# Reshaping a minibinder against a phage tail terminator

The surface this binder covers on the Fowlmouthvirus fowlmouth tail terminator is a patch of β-strands and neighboring loops, mixing exposed backbone, hydrophobic side chains and charged groups. All structures and binding effects described here are model predictions, not experimental findings.

Target sequence: MSRAAVFDAITSDSNLNSVGLNADTVFHTWSSDERPVSTGAFAMLRWGTQGAPYWQQVKAPVNLMIWIHYPEVVTNDYGKIDKILDRIDSVLSAQRDVVGSDGYTLSFVRLGGRSADLVDDGFSTITKYAAYQVFYR

Starting binder, 82 residues: SERDRQFEALKRRFRRETRRFIREELGLYDPSDYRLNFFFFPGDSDDPDHWDVFALILIPDFLYEPYIEKGEFHVRRFRIRH

Predicted complex (target, then binder):
């Protein structure tokens, strides 16, 4: 399965590391109650498919949403989030036939759209997500 | 299999709790007043705590994200900046 390869691609990218995204600031759904009270950017990964049982058709893509957060006290500039998402787009679109630590191969990633500009009152952050289709074998 | 049965039960429960939230907390009874999408992905994990279970509810000015974490139903709210 492609989850590990995607996580590794994002958390190992030096440009994303320079803006604070690393293995300690990129979270999965199940790790949300361990999320930092960050002074900079952090990310949340949401995986999922709708409708048809793509699970049973191993080669069907999985939807991925990557949420980028910045504390409101640090910035209200969504351009900073857009730059991070631009880099993530570049990092993910470069992944081709990458074997993940979970033993599955990430074939490629198709870029999707982005959300509106959002505010998360619970985290006190500005945020938006980008959507992706992740193809694996 | 046991995994498939557990996953189907979790999906049914999550849909039920999400519908309850929409009706009881948001006061929305007409499906045309909101957009609802469910997302489910167990991956290759047999650990239900590592399954992705969430939804997105879009209404004017807010996006809600119901989700399951450690077996519990939660909802995150986002304000839409215009």
């Amino acid at each position: 399965m492609s989850r590990a390869a995607v996580f590794d691609a994002i958390t190992s990218d030096s440009n994303l590391n320079s803006v604070g995204l690393n293995a300690d600031t990129v979270f999965h759904t199940w790790s949300s109650d361990e999320r930092p009270v960050s002074t900079g950017a952090f990310a949340m990964l949401r995986w999922g498919t709708q409708g048809a049982p793509y699970w049973q058709q191993v080669k069907a893509p999985v939807n991925l949403m990557i949420w980028i957060h910045y504390p409101e006290v640090v910035t209200n500039d969504y351009g900073k989030i857009d730059k991070i998402l631009d880099r993530i787009d570049s990092v993910l679109s470069a992944q081709r036939d990458v074997v993940g630590s979970d033993g599955y191969t990430l074939s490629f990633v198709r870029l999707g759209g982005r959300s509106a500009d959002l505010v998360d009152d619970g985290f006190s952050t500005i945020t938006k997500y980008a959507a992706y289709q992740v193809f694996y074998r | 299999s046991e995994r498939d049965r557990q996953f189907e039960a979790l999906k049914r429960r999550f849909r039920r709790e999400t519908r309850r939230f929409i009706r009881e907390e948001l006061g929305l009874y007409d499906p045309s007043d909101y957009r609802l999408n469910f997302f489910f992905f167990p991956g290759d994990s047999d650990d239900p705590d590592h399954w992705d279970v969430f939804a997105l509810i879009l209404i004017p000015d807010f996006l809600y994200e119901p989700y399951i974490e450690k077996g519990e139903f939660h909802v995150r709210r986002f304000r839409i900046r215009h």

Each round alters the reference, meaning the best design so far, and is compared with it.

## Round 1

What does F40M do in the binder's first strand?

Prediction: The design ranks lower. Phe40 makes a backbone hydrogen bond with target Thr49, whereas Met40 only grazes Gly48 and Thr49. Side chains do not form that bond, so any effect on it is probably indirect, through the strand's position.

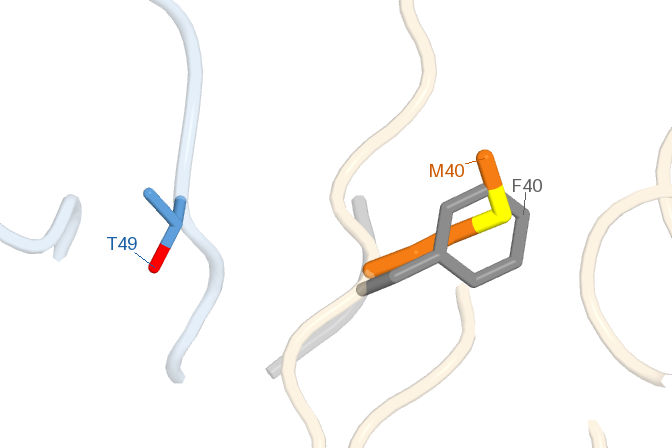
F40M beside target Thr49, with the old side chain gray, the new one orange and target residues blue. Here and below, any dashes link polar atoms that lie close in one sampled model; the text counts only contacts that most of the models share.

## Round 2

How does L63G+R79K, in the third and fourth strands, fare?

Prediction: It scores far below the reference. Leu63 lightly touches target Trp67, Leu118 and Tyr129, while Arg79 pairs its backbone with target Val119 and its charge with Asp121. The variant cannot be placed reliably on the target. Glycine may loosen the strand, but neither change is tested alone.

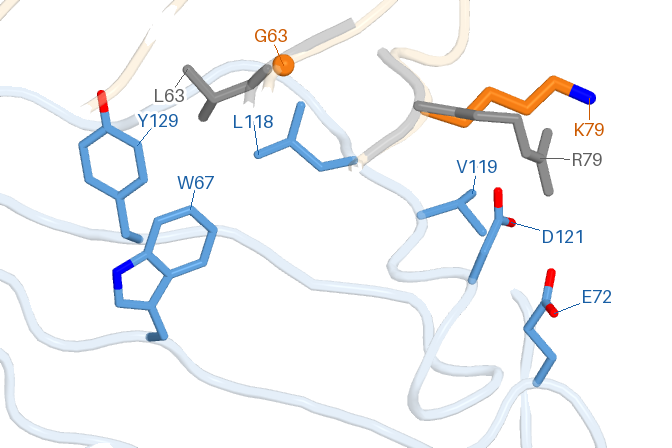
L63G+R79K with target Trp67, Glu72, Leu118, Val119, Asp121 and Tyr129.

## Round 3

What follows from F54W in the second strand?

Prediction: The change is predicted to stabilize the complex and becomes part of the reference. Phe54 rests against target Arg46 and Met65. Trp54 keeps both contacts, reaches target Trp47 and hydrogen-bonds to its backbone. The larger ring and its NH donor, which phenylalanine lacks, plausibly explain the gain.

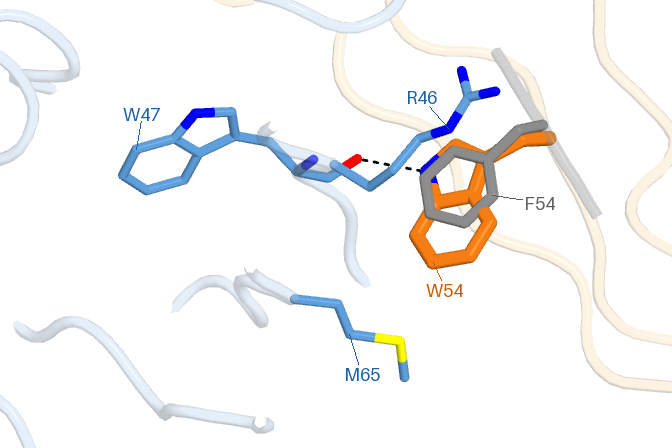
F54W with target Arg46, Trp47 and Met65.

## Round 4

How does R81H, near the binder's C-terminus, compare?

Prediction: It ranks lower. His81 keeps arginine's contacts with target Tyr78 and Asp117, including the backbone bond to Asp117, but misses Val119. Binder Arg79 also stops packing against target Asp121. Histidine may be too short for this site.

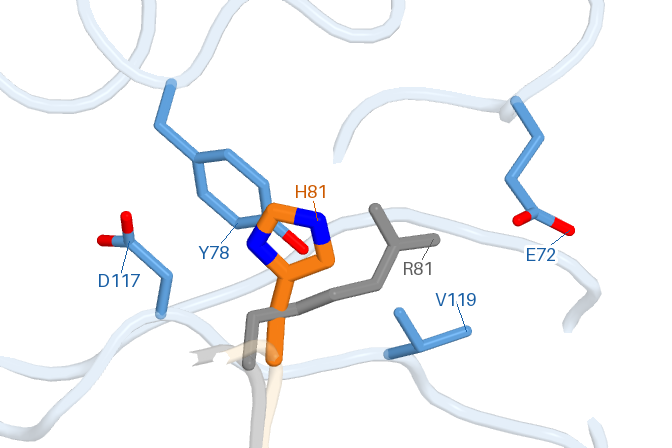
R81H with target Glu72, Tyr78, Asp117 and Val119.

## Round 5

What is the effect of H50M+R79L, in a loop and the fourth strand?

Prediction: The pair is predicted to destabilize the complex. Met50 gives up histidine's contact with target Trp30. Leu79 retains the backbone bond to target Val119 but, being uncharged, loses the salt bridge to Asp121. Binder Glu69 also loses its hydrogen bond to target Ser32. Either change could be responsible.

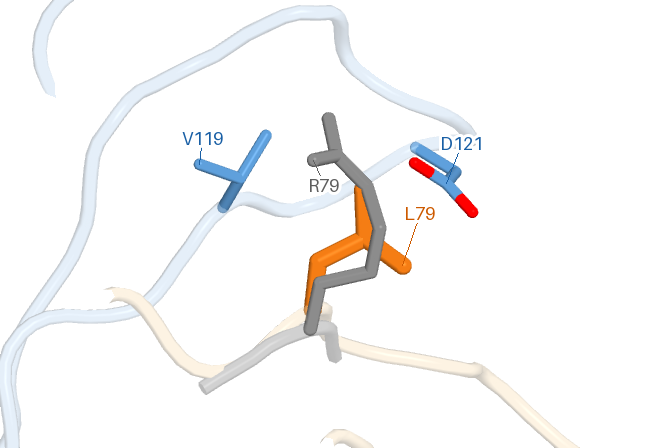
R79L with target Val119 and Asp121.

## Round 6

Where does R3K+R79P, in the first helix and fourth strand, place?

Prediction: It scores below the reference. Binder position 3 has no lasting target contact with either side chain. Pro79 keeps a backbone bond to target Val119 but loses the salt bridge and packing with Asp121, making it the likelier cause.

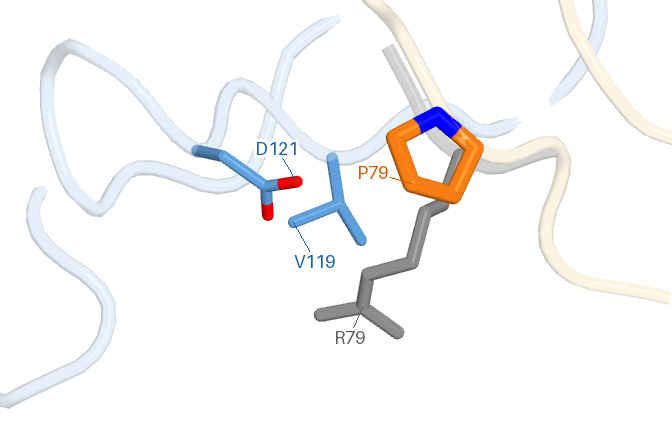
R79P with target Val119 and Asp121.

## Round 7

What comes of N37L+D49S, in the first strand and the following loop?

Prediction: This variant ranks lower. Asn37 hydrogen-bonds to target Gln50, which leucine's nonpolar side chain merely brushes. Ser49 drops a faint contact with target Trp30, and binder Glu69 loses its bond to target Ser32. The missing hydrogen bonds may account for the result.

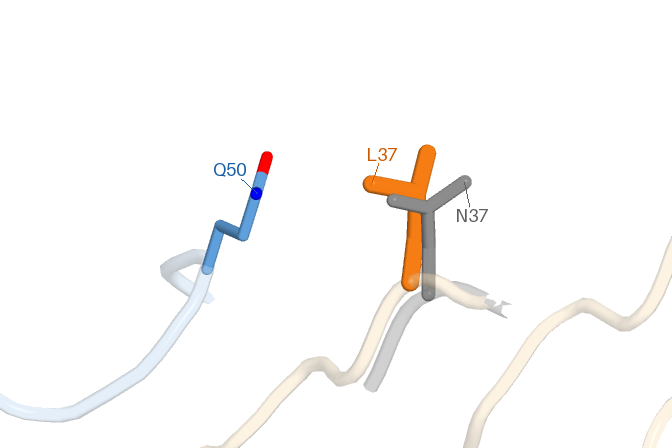
N37L beside target Gln50.

## Round 8

What does F38M+E69D do in the first and third strands?

Prediction: It ranks about level with the reference, which is retained. Binder position 38 stays marginal to the interface. Glu69 hydrogen-bonds to target Ser32, while the shorter Asp69 lies against the like-charged Asp33. New contacts from binder Arg3 and Pro42 to target Trp55 may compensate.

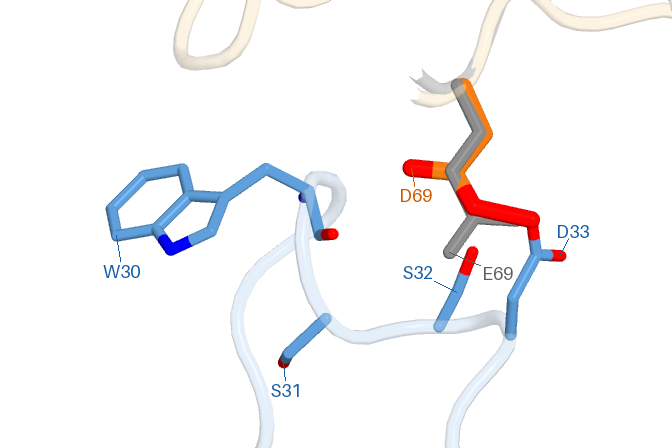
E69D with target Trp30, Ser31, Ser32 and Asp33.

## Round 9

How does L56A in the second strand fare?

Prediction: It is predicted to destabilize the complex greatly. Leu56 fits against target Met65 and Tyr129, and alanine holds neither contact. Binder Trp54 also loses its packing on target Trp47, and binder Arg81 on target Val119. Leucine's hydrophobic bulk appears to seat the surrounding interface.

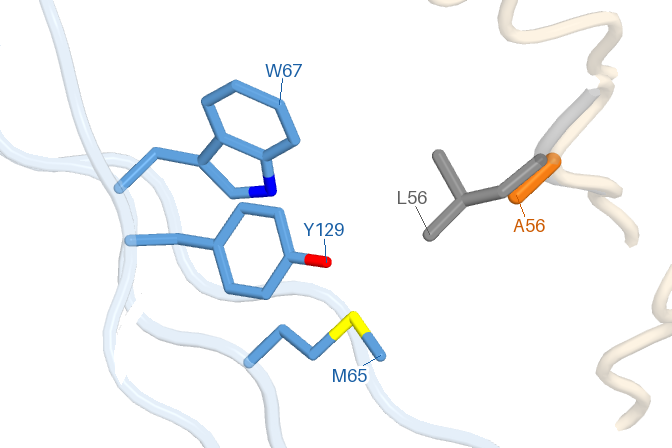
L56A with target Met65, Trp67 and Tyr129.

## Round 10

What happens with E65M in the third strand?

Prediction: The design scores above the reference and replaces it. Glu65 forms a salt bridge with target Arg46, whereas binder Met65 packs against that residue. Binder Arg76 gains a salt bridge to target Asp120, although Glu69 loses its bond to target Ser32. Exposed ion pairs compete with water, so nonpolar packing may be worth more here.

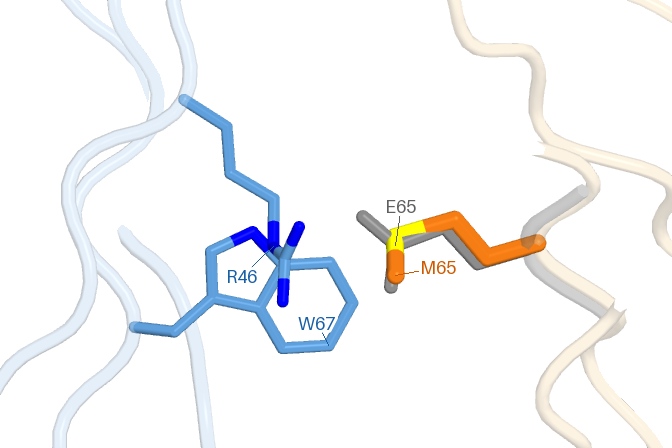
E65M with target Arg46 and Trp67.

## Round 11

What does E69D do alone in the third strand?

Prediction: The ranking is essentially unchanged, and the reference stays. Glu69 now forms a salt bridge with target Arg35, while Asp69 only skims target Trp30 and Ser32. That bridge seems to contribute little.

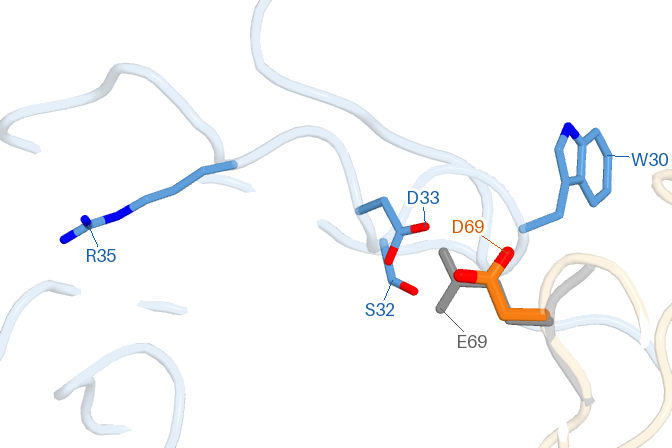
E69D with target Trp30, Ser32, Asp33 and Arg35.

## Round 12

How does the charge reversal R15E in the first helix compare?

Prediction: It scores about the same and is not kept. Arg15 hardly reaches target Gly51, and Glu15 has no persistent target contact, so this position is probably too peripheral to matter.

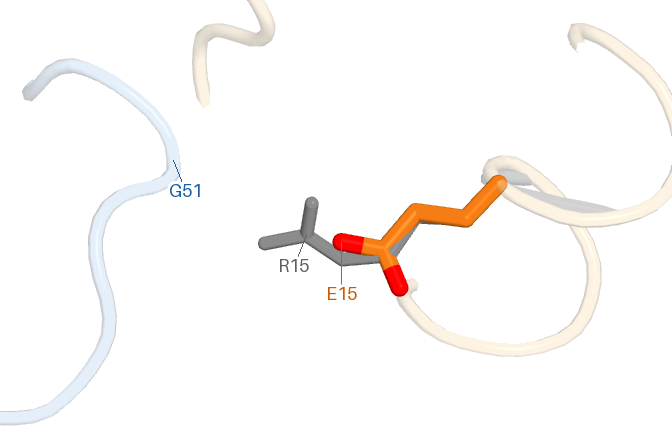
R15E near target Gly51.

## Round 13

What follows from F41L+R81P, in the first strand and near the C-terminus?

Prediction: The design ranks lower. Leu41 keeps phenylalanine's contacts with target Met1, Trp47 and Val62 but loses Arg3. Pro81, lacking both charge and a backbone NH, loses the salt bridge to target Glu72 and the backbone bond to Asp117. Binder His50 also lets go of target Arg3 and Trp30. The two changes' effects cannot be separated.

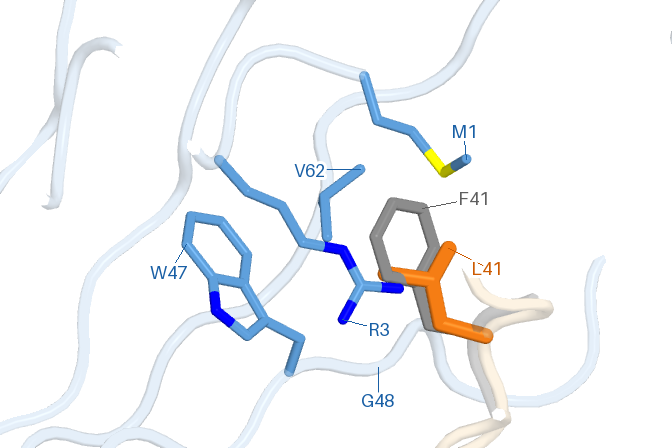
F41L with target Met1, Arg3, Trp47, Gly48 and Val62.

## Round 14

What is the effect of F41D+H50E, in the first strand and the following loop?

Prediction: The pair ranks higher and is carried forward. Asp41 gives up packing on target Met1 and Val62, stays against Trp47 and forms a salt bridge with Arg3. Glu50 loses histidine's contacts with target Arg3 and Trp30. Binder Asp52 switches its salt bridge from target Arg3 to Arg46, and binder Met65 reaches target Trp30. Pairing both arginines with acids may help, though neither change earns the credit alone.

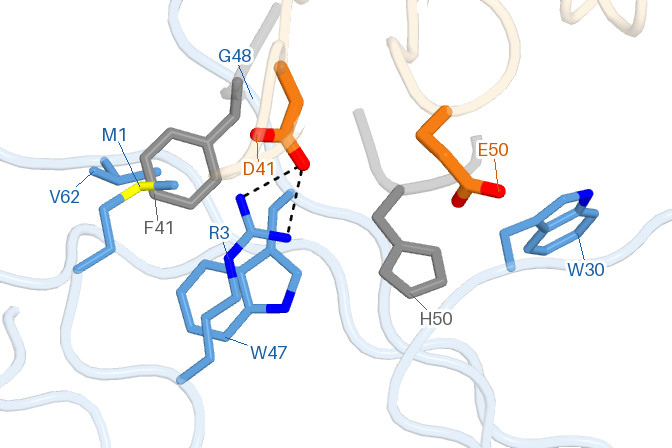
F41D+H50E with target Met1, Arg3, Trp30, Trp47, Gly48 and Val62.

## Round 15

Where does F40M+E69P, in the first and third strands, place?

Prediction: It scores below the reference. Met40 keeps backbone pairing with target Thr49 this time, but loses a further hydrogen bond to it. Pro69 removes a like charge near target Asp33, yet may distort its strand. Binder Asp52 also loses its bridge to target Arg46, so several causes are possible.

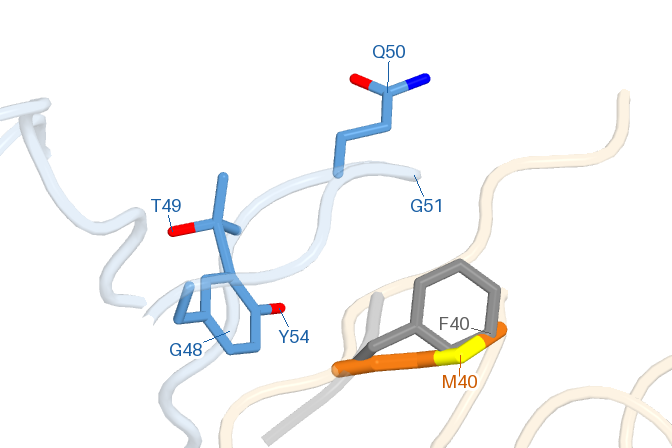
F40M with target Gly48, Thr49, Gln50, Gly51 and Tyr54.

## Round 16

How does F40L+R79V, in the first and fourth strands, fare?

Prediction: It ranks far lower. Leu40 preserves the hydrogen bonds to target Thr49. Val79 keeps its backbone bond to target Val119 but loses the packing there and the salt bridge to Asp121. Binder Asp52 swings from target Arg46 back to Arg3. These losses may contribute, but do not clearly explain so large a drop.

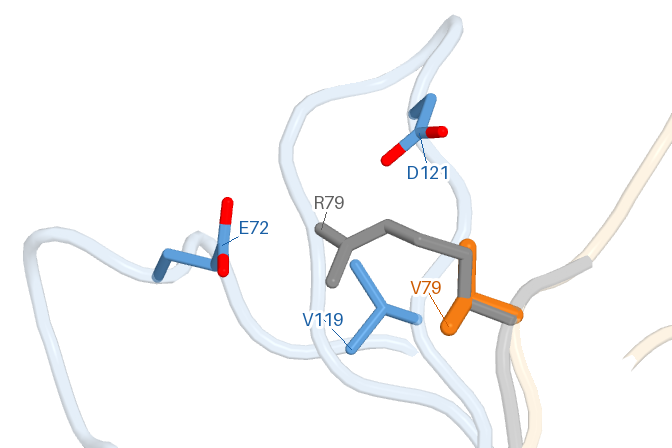
R79V with target Glu72, Val119 and Asp121.

## What this target wants from a binder

The best design is that of round 14, carrying F41D+H50E+F54W+E65M. It ranks far higher than the start, and its interface is predicted with confidence.

Final binder: SERDRQFEALKRRFRRETRRFIREELGLYDPSDYRLNFFFDPGDSDDPDEWDVWALILIPDFLYMPYIEKGEFHVRRFRIRH

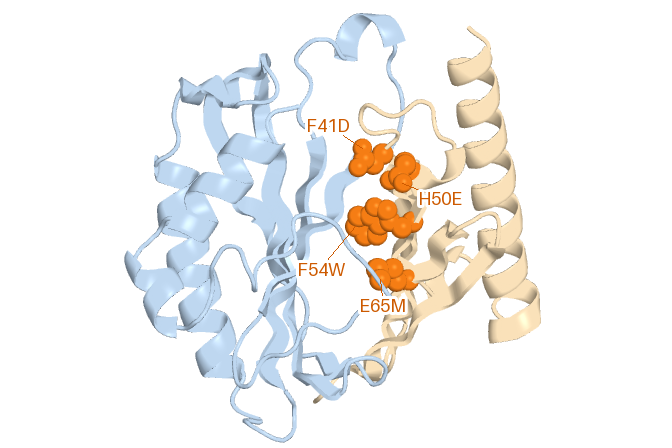
The final complex, with the target pale blue, the binder pale orange and side chains that differ from the start as orange spheres.

The predictions favor backbone pairing on both sides of the site, from binder Phe40 to target Thr49 and from binder Arg79 and Arg81 to target Val119 and Asp117. Between these they favor hydrophobic bulk: binder Trp54 against target Arg46 and Trp47, binder Leu56 against target Met65 and Tyr129, and methionine over glutamate at binder position 65. Binder Phe39 and Phe78 also pack broadly, though neither is varied.

Around this core, the preferred design matches charges. Binder Asp41 and Asp52 meet target Arg3 and Arg46, while binder Arg76, Arg77, Arg79 and Arg81 meet the acidic target residues Asp120, Asp121 and Glu72.

The predictions argue against shrinking binder Leu56 or replacing Phe40 or Arg81. Every variant lacking Arg79 also ranks lower, although each carries a second change. Binder positions 15 and 69 tolerate the acidic replacements tried, without predicted benefit.